User: The target is GDP-mannose pyrophosphatase from a Gammaproteobacteria bacterium.

Target sequence: MEPVTLPDGRTLELEVVRHPGGAAVVALNTHNEICLLRQYRHAGGGWLWELPAGKLEPGEPALTTAQRELEEEAGLHAAHWQALAQVLTTPGFCDEVIHLFLARQLHSVPARHQEHECIEVHWFPFNTALAMAQRGEILDAKTLLGLFYTASRGTGPTP

Starting minibinder: EDIYYERLEVEDDGNYYIVKVYFKVEDFKDYDLDKLYKKGIKKELKGKKIEKLGYSNPQLDESGKYVYFMVDMLKIN

Co-folded model of the target and the binder:
């Protein structure tokens, strides 16, 4: 519970969950294919398709988080980055902000052995991923928003 | 011209079949996903209505003896 002053000057007590925030990456290769991770999420009901993403570390800029998570989870570096959006996930009780980025000019990081923690790196033509989202086959909110924000820029879909 | 692979493993995952394609590391060469689909995967899923959606990167298995990748197939009703 914390005291809150409303715009009209009233004060009330609210429960607020504090969250460090996160970054998520729409990574597109030269074939206009998007990188999606296949991750097992018990709370999500099983295997889900998700963007590479992770929590901000203390003092870490969101772009740095995006770059770090893309490398750690997908084994990729990108030479070109654009901010897509910042979104509040559940502002009714949580201050989490997700920073969405578009990454292009990808190249593989020389990898030894990656963590095998139920994370698989997959590629889909961008329009295929949009169709999956439209069919309800992508349930993760940051992934849906990343797809839709990328599509709305008019630059993304493969012909 | 034929693509050589060691085996296929099919995972039935709700709306998807996830087809793992394994190659021995010493036999692994460049491959053509369309030919592999036509010659191996489509045959393995014969009689099922499917649509190819995506694929994984090739990677070593835990033993280090095999390279595998996955092909993501939508089940069509």
């Amino acid at each position: 519970m914390e005291p809150v002053t409303l715009p009209d000057g009233r004060t009330l007590e609210l429960e607020v969950v504090r969250h460090p925030g996160g970054a998520a990456v729409v990574a597109l290769n030269t074939h206009n294919e998007i990188c999606l991770l296949r991750q097992y999420r018990h709370a999500g009901g099983g295997w889900l398709w998700e963007l590479p993403a992770g929590k901000l570390e203390p003092g870490e800029p969101a772009l740095t988080t995006a770059q770090r998570e893309l490398e750690e989870e997908a084994g990729l570096h990108a030479a070109h980055w654009q901010a897509l959006a910042q979104v509040l996930t559940t502002p009714g009780f949580c201050d989490e902000v997700i920073h969405l980025f578009l990454a292009r000019q990808l190249h593989s990081v020389p990898a030894r052995h990656q963590e095998h923690e139920c994370i698989e790196v997959h590629w889909f033509p961008f329009n295929t991923a949009l169709a999956m989202a439209q069919r309800g086959e992508i349930l993760d909110a940051k992934t849906l928003l990343g797809l839709f924000y990328t599509a709305s820029r008019g630059t993304g879909p493969t012909p | 011209e034929d693509i050589y692979y060691e085996r296929l493993e099919v995972e039935d995952d709700g709306n998807y079949y996830i087809v793992k394609v394994y190659f021995k590391v010493e036999d692994f060469k460049d491959y053509d996903l369309d030919k592999l689909y036509k010659k191996g995967i489509k045959k393995e899923l014969k009689g099922k209505k499917i649509e190819k959606l995506g694929y994984s990167n090739p990677q070593l298995d835990e033993s280090g003896k095999y390279v595998y990748f996955m092909v993501d197939m939508l089940k069509i009703n």

All structures and binding effects here are computed predictions, untested by experiment.

Tell me what glutamate in place of the binder's Tyr16 does to affinity for the target.

Reply: It lowers predicted affinity sharply. Tyr16, on the binder's second strand, rests against the target's Trp49 and Glu137 and hydrogen-bonds to the latter. Glutamate leaves no reliable bound structure, plausibly because it removes the ring and brings a negative charge toward Glu137.

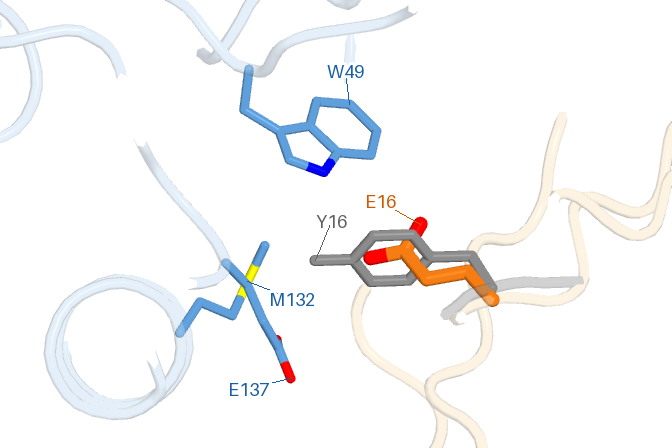
Glutamate in place of Tyr16, overlaid on the earlier pose, with the old side chain gray, the new one orange and target Trp49, Met132 and Glu137 blue. These views use one predicted model apiece and draw its polar contacts as dashes; the description keeps to bonds found in a majority of the models.

User: Does the candidate with isoleucine in place of Asp72 bind more tightly than the starting design?

Reply: Yes, it is predicted to, and it becomes the best design so far. On the fourth strand, isoleucine gives up aspartate's hydrogen bond to target His122 but still lies against Trp49, His122 and Phe124. That aromatic patch probably suits a hydrophobic side chain better than a charge. Binder Asn57 and Leu74 also gain packing with target Val121 and Arg135, respectively.

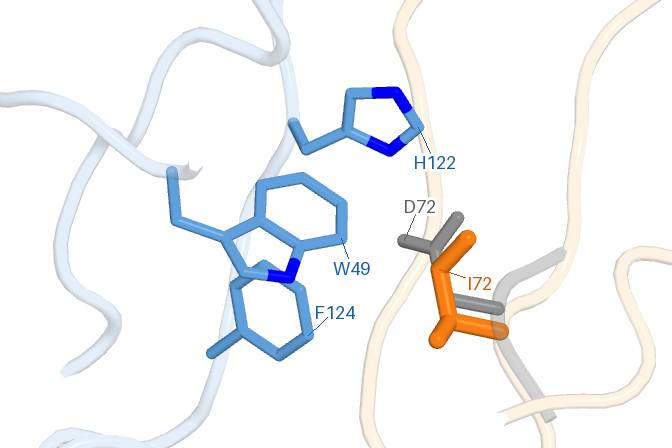
Isoleucine in place of Asp72, with target Trp49, His122 and Phe124.

User: How would you describe the impact of lysine in place of Asn15, tyrosine in place of Leu53, phenylalanine in place of Asn57 and tyrosine in place of Met70?

Reply: Strongly negative, by prediction. Previously, Leu53 met target Phe124, Thr128 and Met132, Asn57 hydrogen-bonded to Val121 and Trp123, and Met70 lay against Glu120 and His122. No dependable complex emerges now. The new rings may crowd the interface, but no single edit can be blamed.

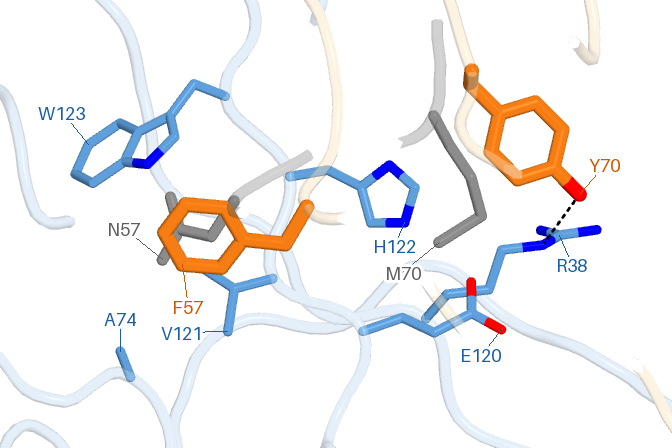
Phenylalanine in place of Asn57 and tyrosine in place of Met70, near target Glu120, Val121, His122 and Trp123.

User: Imagine the best design so far with phenylalanine in place of Glu11, arginine in place of Tyr16, histidine in place of Tyr55 and isoleucine in place of Met70. How would its affinity compare?

Reply: Much lower affinity is expected. Position 11 loses its salt bridge to target Arg38, and Arg16 only grazes Trp49. His55 keeps the backbone hydrogen bond to target Trp123 but loses Glu33, while Ile70 loses Glu120. The binder's Ile72 also parts from His122 and Phe124, so the damage looks widely shared.

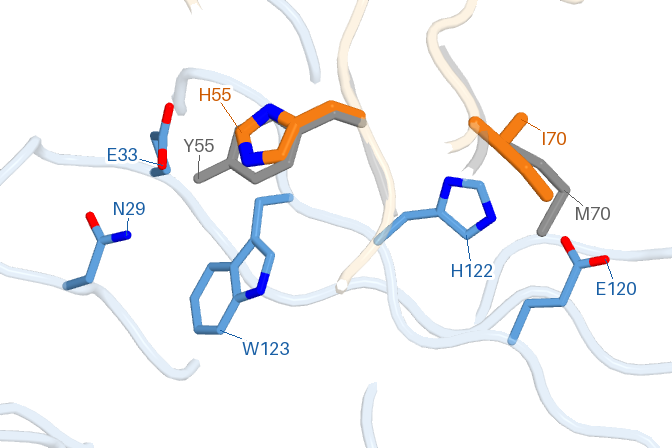
Histidine in place of Tyr55 and isoleucine in place of Met70, near target Glu33, Glu120, His122 and Trp123.

User: Is binding enhanced by alanine in place of Gly54?

Reply: No, predicted binding is greatly diminished. Gly54, on the third strand, just brushes target Trp123 and Phe124, beside the backbone bond from binder Tyr55. With alanine the binder cannot be placed reliably, suggesting that even a methyl group obstructs this close approach.

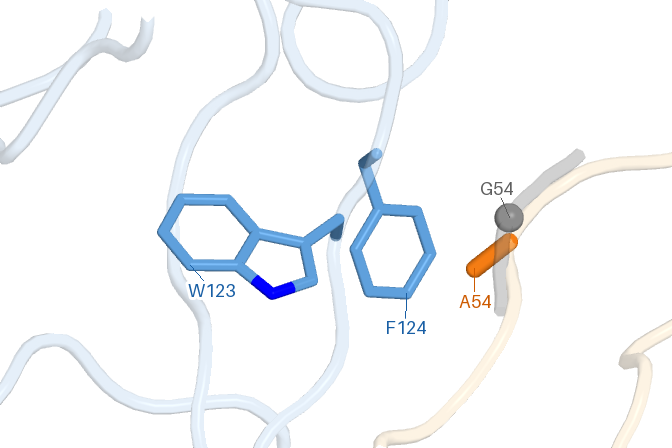
Alanine in place of Gly54, with target Trp123 and Phe124.

User: Is binding lower or higher with histidine in place of Tyr16?

Reply: Neither; it is modelled as essentially the same. Histidine loses tyrosine's packing and hydrogen bond with target Trp49 but keeps both with Glu137. A ring that donates a hydrogen bond to Glu137 may therefore be enough. The best design so far keeps tyrosine.

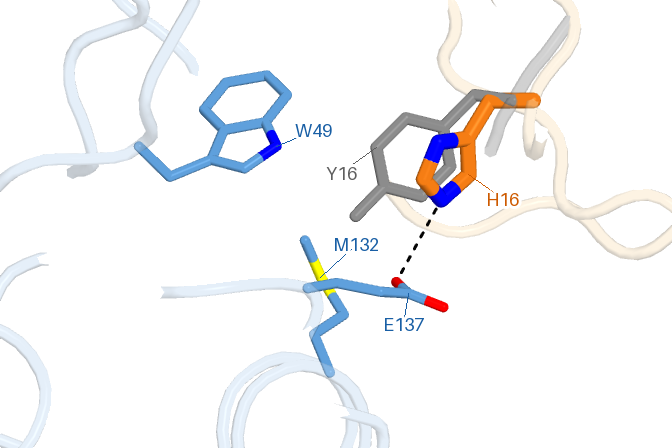
Histidine in place of Tyr16, with target Trp49, Met132 and Glu137.

User: Tell me what happens to affinity with lysine in place of Tyr16, tyrosine in place of Asn57, histidine in place of Met70 and tryptophan in place of Ile72.

Reply: Computed affinity falls steeply, and the bound arrangement is uncertain. The edits remove side chains that hydrogen-bonded to target Trp49, Glu137 and Trp123, and add rings where the binder met His122. Lost bonds and crowding could both contribute.

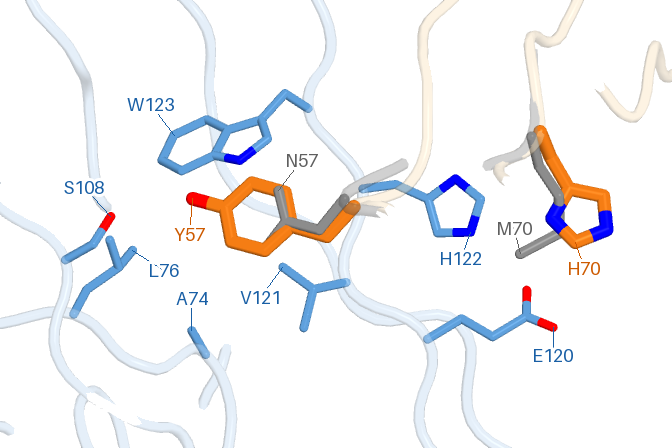
Tyrosine in place of Asn57 and histidine in place of Met70, near target Glu120, Val121, His122 and Trp123.

User: Does the candidate with aspartate in place of Asn15, glycine in place of Lys39, aspartate in place of Leu53 and tryptophan in place of Ile72 bind more tightly than the best design so far?

Reply: No, far less tightly, by prediction. Asp53 keeps target Thr128 but loses the hydrophobic Phe124 and Met132. Asp15 puts a negative charge near target Glu137, which binder Tyr16 no longer holds. Trp72 still covers the aromatic patch and adds a hydrogen bond to His122, while Gly39, off the interface, might loosen the binder's helix. Their separate effects are unknown.

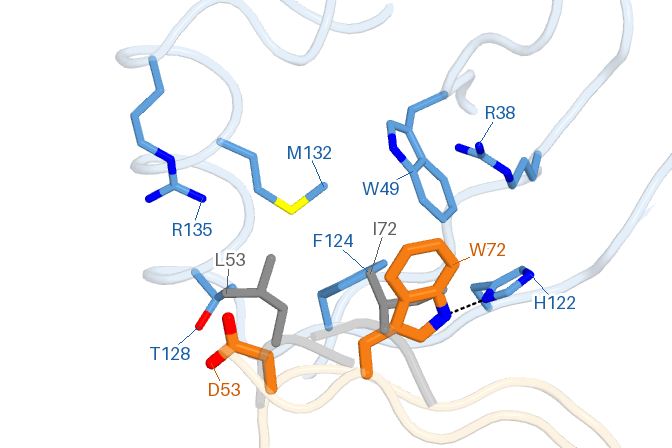
Tryptophan in place of Ile72 and aspartate in place of Leu53, near target Trp49, His122, Phe124, Thr128 and Met132.

User: How would you describe the impact of leucine in place of Gly54 on binding?

Reply: Very negative, as modelled. Like alanine, leucine yields no trustworthy complex, which supports the inference that there is little room for a side chain beside target Trp123 and Phe124.

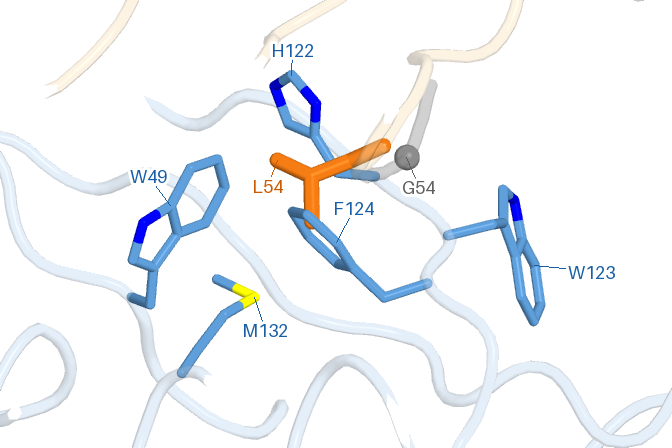
Leucine in place of Gly54, overlaid on the earlier pose near target His122, Trp123 and Phe124.

User: Imagine a candidate differing from the best design so far only by isoleucine in place of Leu36. How would its affinity compare?

Reply: Higher affinity is predicted, and the edit is carried forward with Ile72. Position 36 lies in the binder's helix, and neither side chain makes lasting contact with the target, so the contacts do not explain the gain.

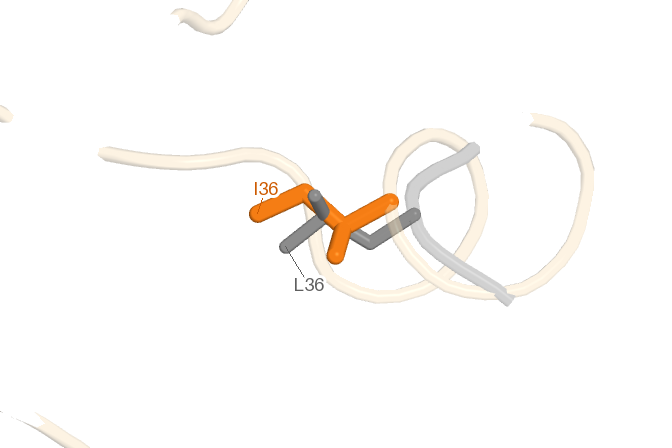
Isoleucine in place of Leu36, with no target residue close enough to draw.

User: Is binding enhanced by threonine in place of Tyr55, isoleucine in place of Ser56, asparagine in place of Leu60 and tryptophan in place of Leu74?

Reply: No, it is expected to be much diminished, with no credible bound structure. Tyr55 had hydrogen-bonded to target Glu33 and rested on Glu33 and Trp123, a reach threonine probably lacks. Ser56 and Leu74 had touched target His122 and Arg135, respectively, so the loss cannot be pinned on position 55.

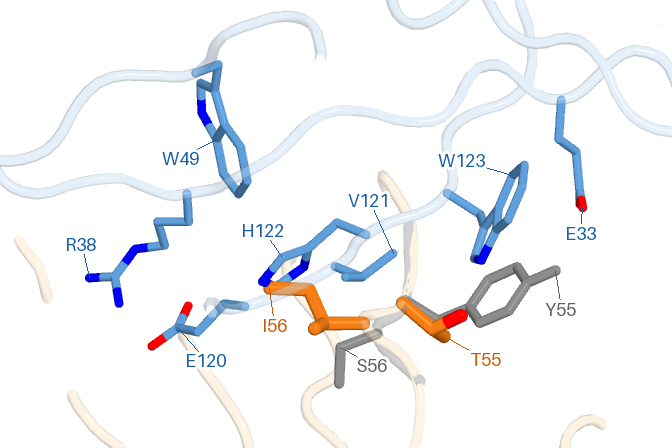
Threonine in place of Tyr55 and isoleucine in place of Ser56, overlaid on the earlier pose near target Glu33, His122 and Trp123.

User: Is binding lower or higher with isoleucine in place of Tyr16, asparagine in place of Gly54, lysine in place of Gln59 and phenylalanine in place of Leu74?

Reply: Far lower, in the prediction. Ile16 loses target Trp49 and Glu137, and Phe74 loses Arg135. Asn54 does find room, touching target Phe124 and hydrogen-bonding to His122, but binder Ile72 leaves Phe124 and Asp13 loses its salt bridge to Arg38. The new contacts seem not to repay those lost.

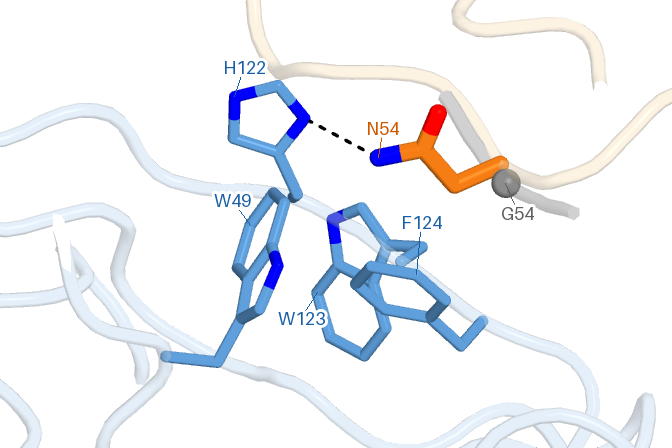
Asparagine in place of Gly54, with target Trp49, His122, Trp123 and Phe124.

User: Tell me what histidine in place of Met70 does to affinity.

Reply: It lowers computed affinity a great deal. Methionine, on the fourth strand, lies along target Glu120 and His122, whereas histidine hardly reaches either. A long, flexible chain seems to fit here better than a rigid ring.

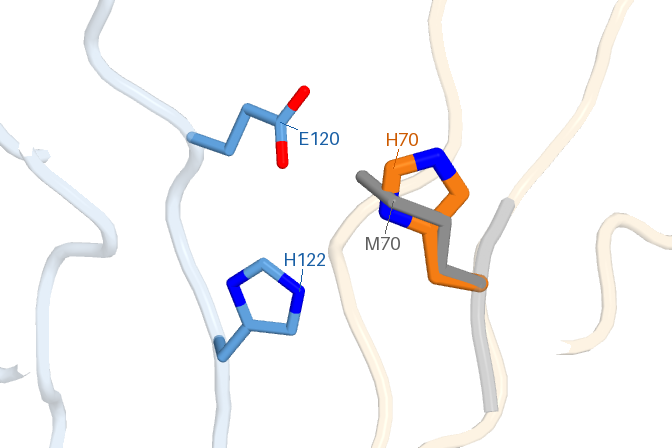
Histidine in place of Met70, with target Glu120 and His122.

User: Does the candidate with glutamate in place of Asp13, lysine in place of Gln59, lysine in place of Met70 and isoleucine in place of Met73 bind more tightly than the best design so far?

Reply: Yes, tighter binding is predicted, and all four edits are carried forward. Lys70 preserves the packing against target Glu120 and His122 and adds a salt bridge to Glu120, although it sits near the positive Arg38. Glu13 maintains the salt bridge to Arg38, while Lys59 and Ile73 make no persistent target contact. The new bridge is a plausible cause, but no candidate isolates it.

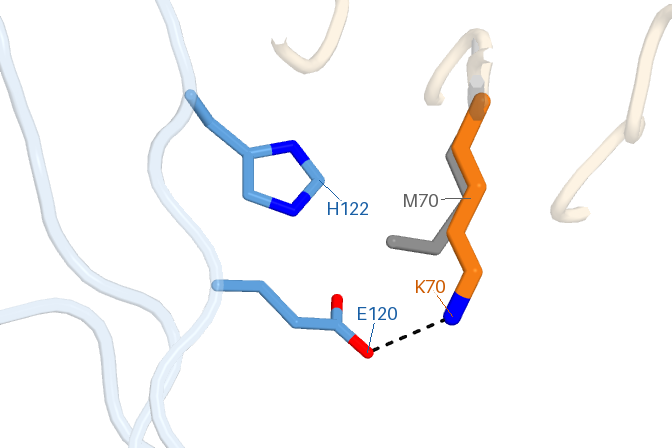
Lysine in place of Met70, with target Glu120 and His122.

User: How would you describe the impact of phenylalanine in place of Leu53?

Reply: Negative, according to the prediction. Leucine nestles against target Phe124, Thr128 and Met132, while phenylalanine only skims Phe124 and Pro125. Contacts appear elsewhere, including binder Tyr16 with target Met132, but Glu13 loses its bridge to Arg38 and Lys70 its packing with Glu120. The larger ring may shift the binder.

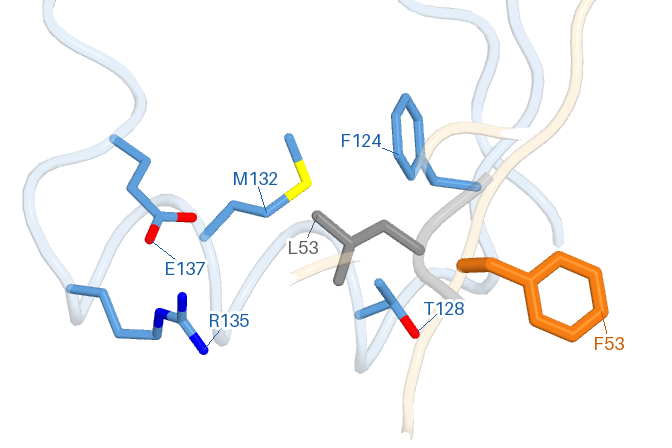
Phenylalanine in place of Leu53, near target Phe124, Thr128 and Met132.

User: Imagine the best design so far with arginine in place of Tyr16, serine in place of Leu53, leucine in place of Gly54 and tyrosine in place of Leu74. How would its affinity compare?

Reply: Modelled affinity is far lower, and no clear binding arrangement emerges. Leucine at 54 was very damaging alone and may suffice to explain this. The candidate also gives up the ring facing target Trp49 and Glu137 and the hydrophobic chain facing Phe124 and Met132.

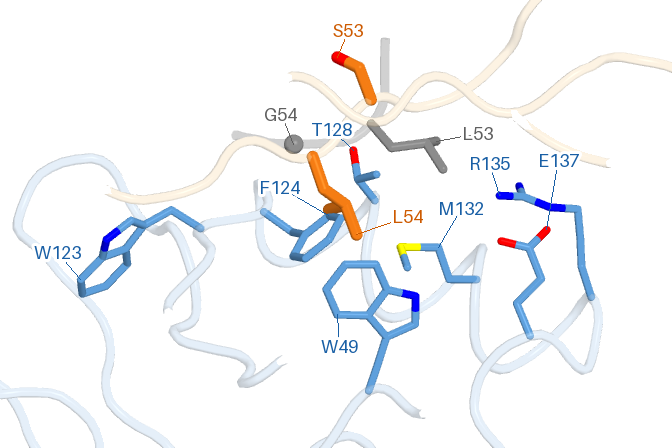
Serine in place of Leu53 and leucine in place of Gly54, overlaid on the earlier pose near target Trp123, Phe124, Thr128 and Met132.

User: Is binding enhanced by alanine in place of Tyr16?

Reply: No, predicted binding is severely diminished. Alanine retains none of tyrosine's packing or hydrogen bonding with target Trp49 and Glu137. Since histidine was tolerated, this points to a need for a hydrogen-bonding ring.

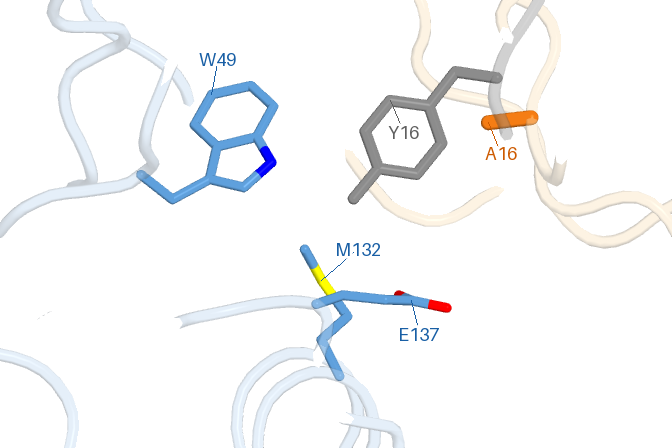
Alanine in place of Tyr16, with target Trp49, Met132 and Glu137.

User: Which design is best overall, and what does this target want from a binder?

Reply: The best carries Glu13, Ile36, Lys59, Lys70, Ile72 and Ile73. It is predicted to bind far better than the starting design, with a confidently modelled interface.

Final sequence: EDIYYERLEVEDEGNYYIVKVYFKVEDFKDYDLDKIYKKGIKKELKGKKIEKLGYSNPKLDESGKYVYFKVIILKIN

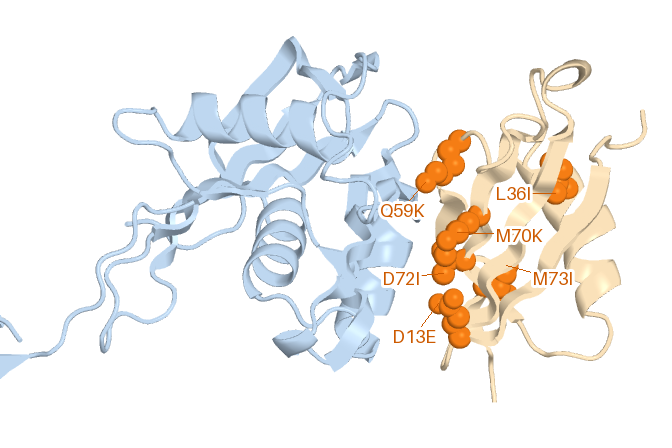
The whole final complex, with the target pale blue, the binder pale orange and side chains that differ from the start as orange spheres.

The predictions favor a binder that pairs its backbone with the target's strand, Tyr55 with Trp123 and Asn57 with Val121, while Tyr55 also hydrogen-bonds to target Glu33 and Ser56 rests on His122. Alongside, they favor glycine at binder position 54 and leucine at 53, the latter against target Phe124, Thr128 and Met132.

Binder position 72 does best with a medium-sized hydrophobic side chain on target Trp49, His122 and Phe124, and position 16 with tyrosine or histidine bonding to target Glu137. Position 70 suits a long, flexible methionine or lysine beside target Glu120, and an acidic residue at 13 pairs with target Arg38.

The predictions argue against any of the side chains tried at 54, phenylalanine at 53, histidine at 70, aspartate at 72, and glutamate or alanine at 16.